Engineer: The target is a eukaryotic DUF538 domain-containing protein: MSQQLIESHRENAEVYTDPVVCKQKTLQLLKEINMPNGLLPLEDIFEVGRNVETGFVWLKQKKAKEHKFKKIGKLVWYDTEVTAFVEDRRMKKVTGVKSKEILIWVALTDISITDPEGKKITFGTPTGISRSFPVSAFEEEEEKEEEKK

The starting minibinder is: DSKKEAFKKFMEKLKEFFKKLEQVDEDDEEEIERAFEELEKLLQSDDFSDFKDFLEEAQDNEDYEDDEDFKEGQAYMLQLSDFYEKIQEKKEKQ

Co-folded model of the target and the binder:
Amino acid sequence: MSQQLIESHRENAEVYTDPVVCKQKTLQLLKEINMPNGLLPLEDIFEVGRNVETGFVWLKQKKAKEHKFKKIGKLVWYDTEVTAFVEDRRMKKVTGVKSKEILIWVALTDISITDPEGKKITFGTPTGISRSFPVSAFEEEEEKEEEKK
Amino acid sequence: DSKKEAFKKFMEKLKEFFKKLEQVDEDDEEEIERAFEELEKLLQSDDFSDFKDFLEEAQDNEDYEDDEDFKEGQAYMLQLSDFYEKIQEKKEKQ
């Protein structure tokens, strides 16, 4: 299902396959849409695509990854293919992202920052229920100050 | 479709749990502790395992996007998660 959507948006899309470039473009995308730079902590990204006209983006990584956002105590799972339609401060129809609720993985399909100060990020489920967290919980201090890995 | 039948069965248990929870005094620590113990028993049951499997399968299947049982089940699960986390936070601070 996601591959059919990816192929339908590949025409006229910017597509990158070099792992270093893929990571750079992922971070650039997040900055461009005013999302925190740690929101998509995928590893070994081997393809990133963006169709500017439709807003569709996709990221392919070799293995699904679980990531713990320590500041909010949440475990989030990222599939081998993560897709979304993006616009300023919002990712819609997100696929490939789930949070762990007790013992159950729950899909996150909408990600947005709607407060005027831009300090809260809101995650929505397929049924429209949402949770909000501080944006700072999803920010990373990469490369400049501590050489973190 | 035995998974959906098991899912519906567990949903009735959740509805009863939340109905009881509405009668619990949030300031009464003993009532809250008893409600939490009941929740833990529900989460350890085989019925919960089937409920979990259905939810995790259905959310990735577009055929269920408008399924009312799926929508209701996910809402209850998120509500359970909020209750569980709130109680765990209180226990860790005491």

Analyst: Every structure and binding outcome here comes from computation rather than experiment.

Engineer: What does D60E, in the binder's third helix, do?

Analyst: It leaves predicted binding about the same. Glutamate keeps the negative charge and adds a little reach, but neither version has a reliable placement on the target, so there are no contacts to compare. The starting design remains the current lead.

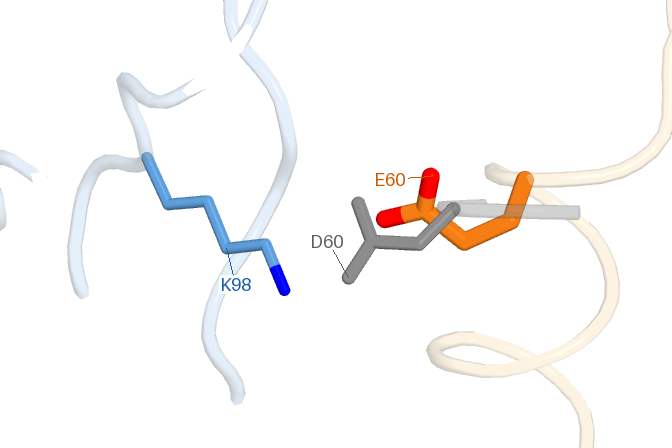
D60E near target Lys98, with the old side chain in gray, the new one in orange and target residues in blue. Dashes in these pictures mark polar contacts in a single prediction; the text counts only contacts that most of the models share.

Engineer: And S81W, in the fifth helix?

Analyst: That candidate is predicted to bind worse. A small polar side chain becomes a bulky aromatic one, but with the binding arrangement still uncertain, I can't point to a particular clash.

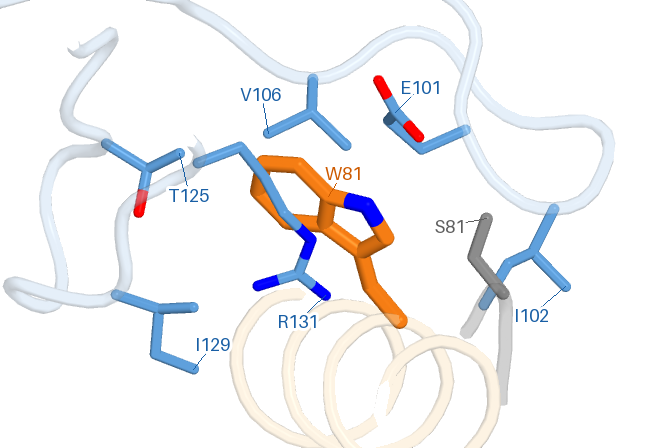
S81W with target Glu101, Ile102, Val106 and Arg131.

Engineer: How about K52L/Q74N?

Analyst: The pair is predicted to impair binding. It removes a positive charge from the third helix and shortens an amide side chain in the fifth. Neither design docks convincingly, so contacts can't explain the decline.

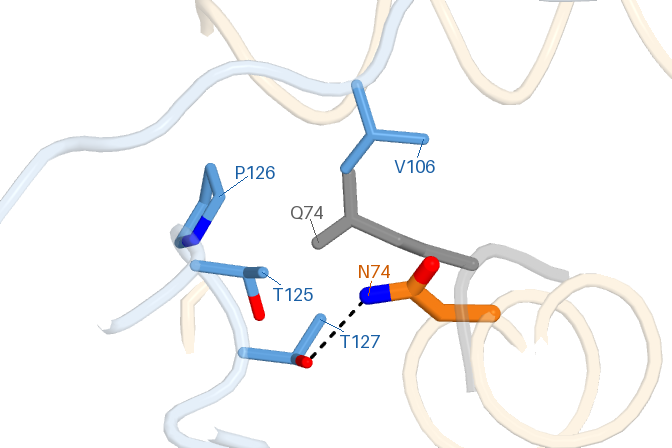
Q74N with target Val106, Thr125, Pro126 and Thr127.

Engineer: What happens with E56R/E85D?

Analyst: By the model, this candidate is less likely to bind. One swap reverses a charge in the third helix, and the other shortens an acidic side chain in the fifth. Without a dependable complex, the cause stays open.

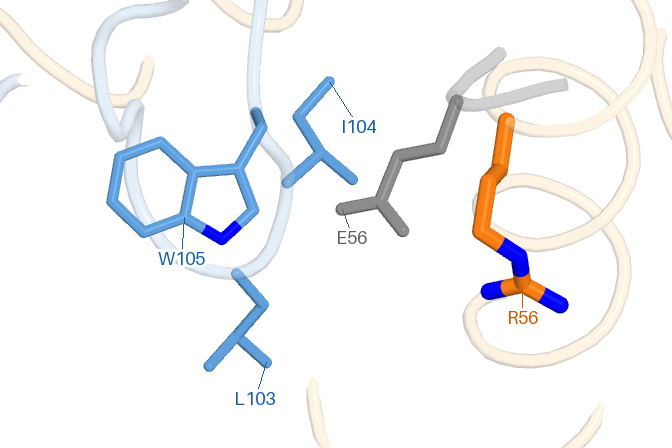
E56R beside target Leu103, Ile104 and Trp105.

Engineer: What about S81A?

Analyst: Predicted binding is essentially unchanged. Alanine drops serine's hydroxyl and generally suits helices, but the binder still finds no clear position. We keep the starting design.

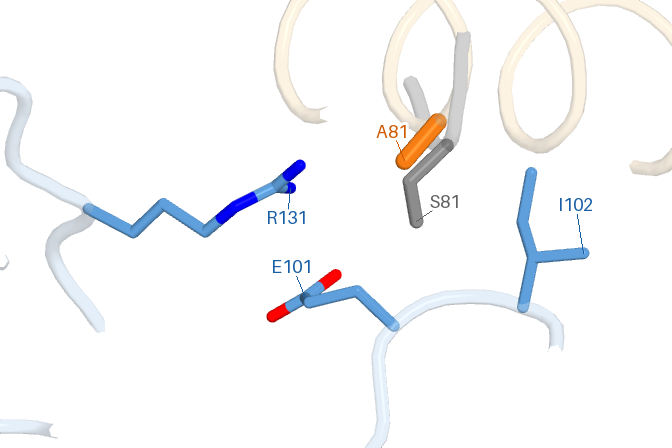
S81A with target Glu101, Ile102 and Arg131.

Engineer: How does L55F/M77L fare?

Analyst: It is predicted to bind far better and becomes the current lead. The binder now settles into a defined position. Its Phe55, in the third helix, rests against target Ile104 and Val106, while its Leu77, in the fifth, also meets Ile104.

Those target residues form a hydrophobic patch on a strand. An aromatic ring and a branched aliphatic side chain plausibly work together to shield it from water, though the swaps arrive together and neither can take sole credit.

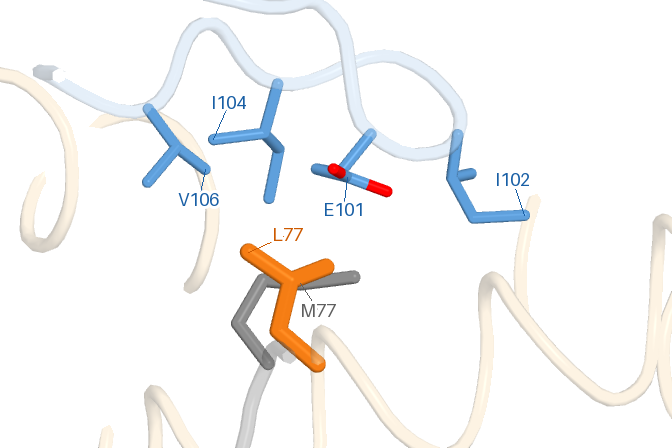
M77L with target Glu101, Ile102, Ile104 and Val106.

Engineer: On that background, what does I32L/E65Q/Q74D do?

Analyst: It is predicted to improve binding, and all three swaps carry forward. Binder position 32 has no consistent target contact before or after. In the fourth helix, Gln65 lies against target Pro126, where Glu65 only grazes Thr127. Binder Asp74 keeps the glutamine's hydrogen bonds to target Thr125 and Thr127 and its packing with Thr125 and Ile129.

Elsewhere, binder Lys71 gains contact with target Ile129, while binder Leu78 loses a backbone hydrogen bond to target Arg131. A closer fit around the target's Pro126 and Thr127 loop may explain the gain, but no swap is isolated.

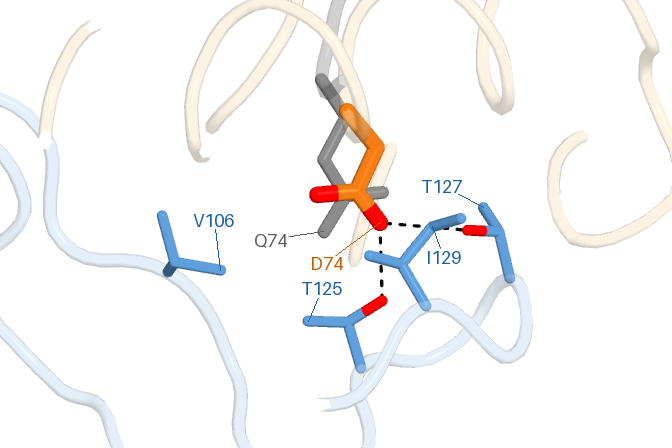
Q74D with target Val106, Thr125, Thr127 and Ile129.

Engineer: What is the effect of L77N?

Analyst: It is predicted to diminish binding sharply. Binder Leu77 sits against target Ile104, whereas asparagine only skims that residue and nearby Glu101, Ile102 and Val106. Other packing along the fifth helix goes too: binder Lys71 with target Ile129, binder Asp74 with target Thr125, and binder Leu78 with target Glu101.

This lone swap shows that position 77 matters in the model. A polar amide is probably a poor cover for such a greasy patch.

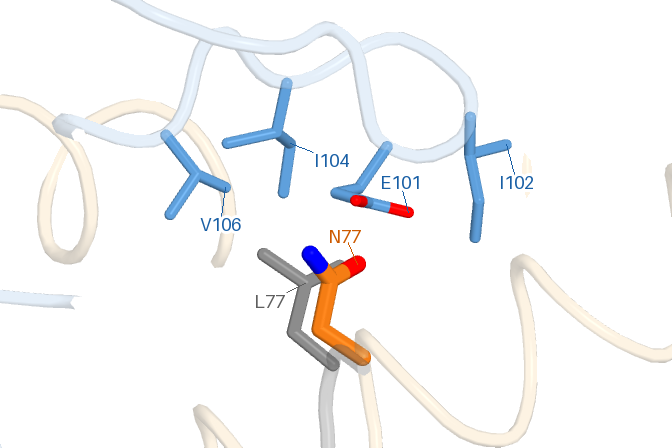
L77N with target Glu101, Ile102, Ile104 and Val106.

Engineer: And Q59D/L77Y/S81H?

Analyst: This candidate is far less likely to bind, by the model, and can no longer be placed reliably. In the current lead, binder Gln59 hydrogen-bonds to the backbone of target Trp105 and Ala107, binder Leu77 covers target Ile104, and binder Ser81 hydrogen-bonds to target Glu101 while touching Ile102.

Aspartate is shorter than glutamine and lacks its hydrogen-bond donor, while tyrosine and histidine need more room than the residues they replace. Any of these could be responsible.

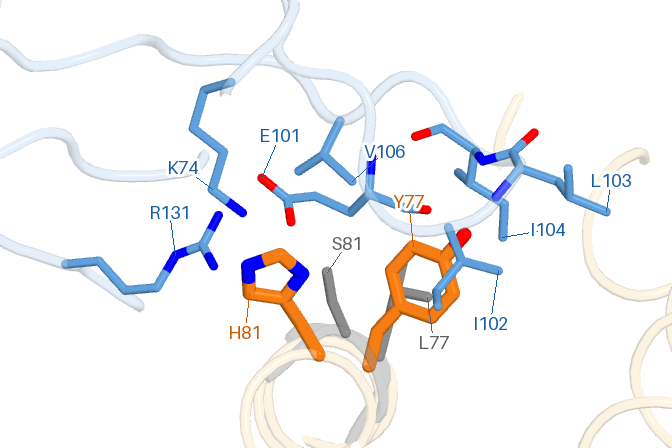
L77Y/S81H overlaid on the earlier design's pose, with target Glu101, Ile102, Ile104 and Val106.

Engineer: What comes of F51Y/L78S?

Analyst: The pair is predicted to bind much worse. Binder position 51 contacts target Ile104 with either ring. Binder Leu78, however, spans target Glu101, Ile129 and Arg131, and serine merely brushes Arg131. A new contact between binder Glu56 and target Ile104 doesn't compensate.

Even charged side chains have carbon stretches that leucine can lean on, so lost packing is a reasonable suspect. Tyrosine's hydroxyl near a hydrophobic patch could also contribute.

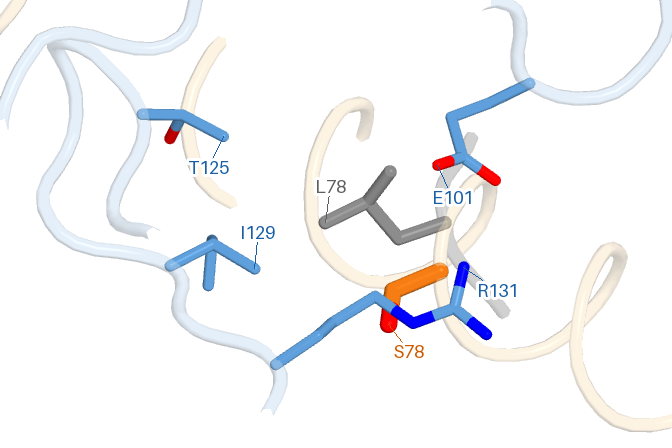
L78S with target Glu101, Thr125, Ile129 and Arg131.

Engineer: How does K71R/L77M compare?

Analyst: It is predicted to impair binding severely, which the contacts don't readily explain. Binder Arg71 keeps lysine's packing with target Thr127 and Ile129 and adds a hydrogen bond to the Thr127 backbone. Binder Met77 still meets target Ile104 and also reaches Ile102. Binder Glu56 picks up target Ile104, while binder Ser81 loses its packing with target Ile102.

Restoring methionine undoes part of the earlier L55F/M77L pair, which suggests that leucine's shape fits better, although arginine may share the blame.

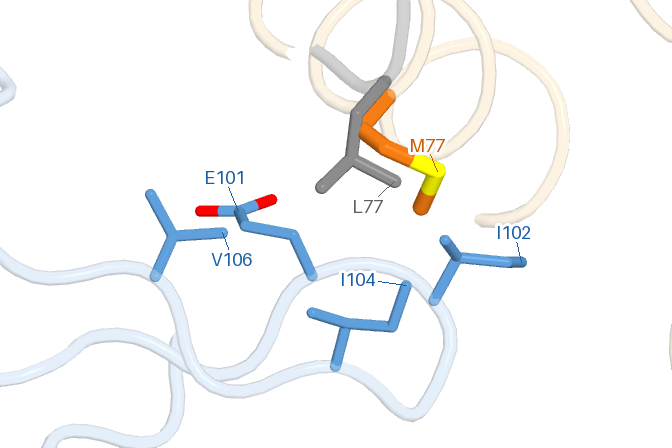
L77M with target Glu101, Ile102, Ile104 and Val106.

Engineer: What happens with L43I/K52Y?

Analyst: The candidate is predicted to bind far worse and loses its defined position on the target. In the current lead, binder Leu43, in the second helix, touches target Ile102, and binder Lys52, in the third, lies along target Ile104.

Isoleucine branches closer to the backbone and suits helices less well than leucine, while tyrosine puts a rigid ring in place of a flexible chain. Either could upset the fit, but there are no trustworthy new contacts to say which.

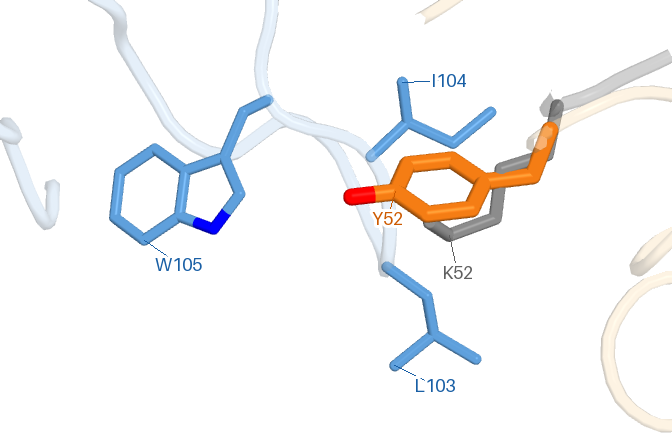
K52Y with target Leu103, Ile104 and Trp105.

Engineer: What about F70W?

Analyst: By the model, that makes the design much less likely to bind. Either ring rests on target Thr127, but further along the fifth helix, binder Lys71 and Ser81 lose their packing with target Ile129 and Ile102, respectively. The larger ring may nudge the helix out of its close fit.

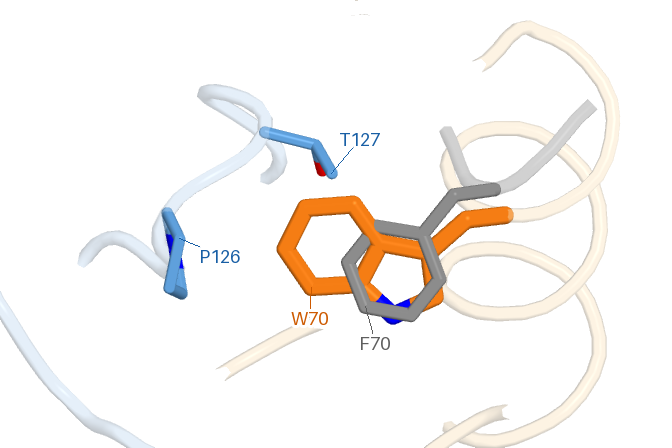
F70W beside target Pro126 and Thr127.

Engineer: And D60Y?

Analyst: This swap is predicted to boost binding and joins the current lead. Binder Asp60 hardly reaches target Lys98 and Ala107, whereas tyrosine lies against Ala107. Binder Glu56 also gains contact with target Ile104.

The ring probably supplies a packing surface that the short acid lacks. Glutamate's lack of effect here fits that reading, though it comes in a design with no settled placement.

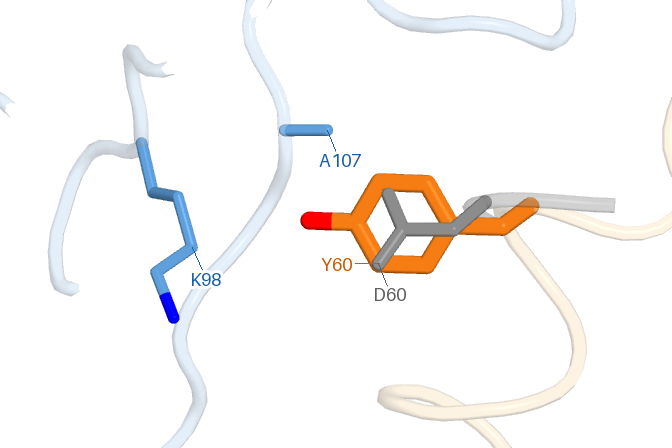
D60Y with target Lys98 and Ala107.

Engineer: What does S2L/F48Y/E89F do?

Analyst: It is predicted to bind about as well as the current lead, so the swaps aren't kept. Binder positions 2 and 89 make no lasting target contact in either form. Binder Phe48 touches target Leu103 and Ile104. Tyrosine keeps Ile104, trades Leu103 for Ile102 and hydrogen-bonds to the Ile102 backbone. Binder Leu77 also gains target Ile102. The lost contact and the cost of taking a hydroxyl out of water may offset these gains.

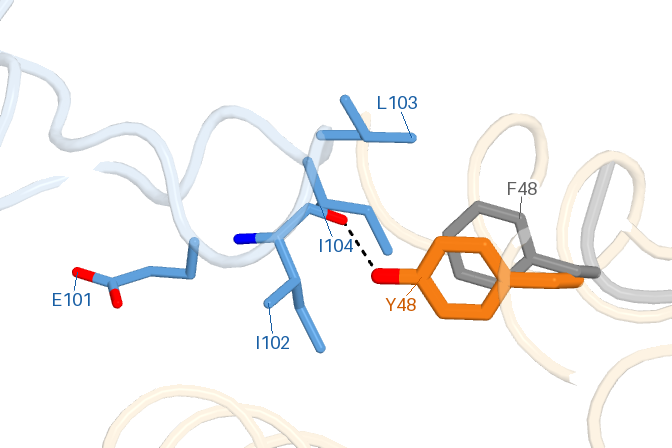
F48Y with target Glu101, Ile102, Leu103 and Ile104.

Engineer: Which design comes out best overall?

Analyst: The one carrying I32L/L55F/D60Y/E65Q/Q74D/M77L, which is predicted to bind far better than the start. Its sequence is: DSKKEAFKKFMEKLKEFFKKLEQVDEDDEEELERAFEELEKLLQSDDFSDFKDFFEEAQYNEDYQDDEDFKEGDAYLLQLSDFYEKIQEKKEKQ

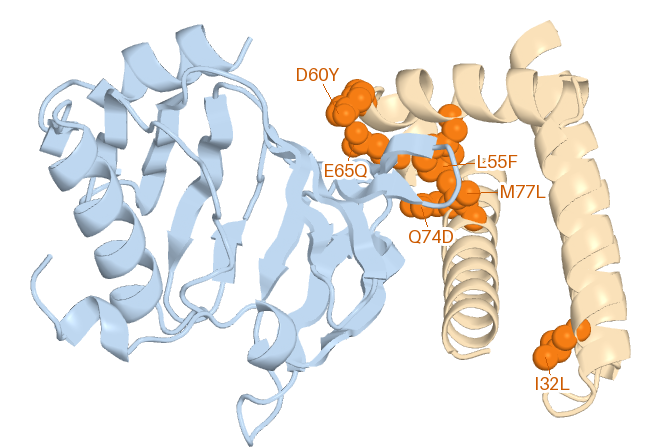
The final complex, with the target in pale blue, the binder in pale orange and side chains that differ from the start as orange spheres.

Engineer: What does this target want from a binder?

Analyst: The predictions favor a close hydrophobic cover over target Ile102, Ile104 and Val106, supplied mainly by the binder's third and fifth helices. Binder Phe55 and Leu77 sit at its center, flanked by Leu43, Phe48, Phe51, Leu78 and Leu80. Tyrosine at binder position 60 extends the cover to target Ala107.

Around that patch, the favored design offers polar partners. Binder Gln59 hydrogen-bonds to the backbone of target Trp105 and Ala107, binder Asp74 to target Thr125 and Thr127, and binder Ser81 to target Glu101. Binder Asp82 forms salt bridges with target Lys74 and Arg131, though no swap tests it.

The clearest things to avoid, by the model, are a polar amide at binder position 77 and tryptophan at 70 or 81. Methionine or tyrosine at 77, serine at 78, aspartate at 59 and replacing Lys52 also look risky, but that evidence comes only from combined swaps.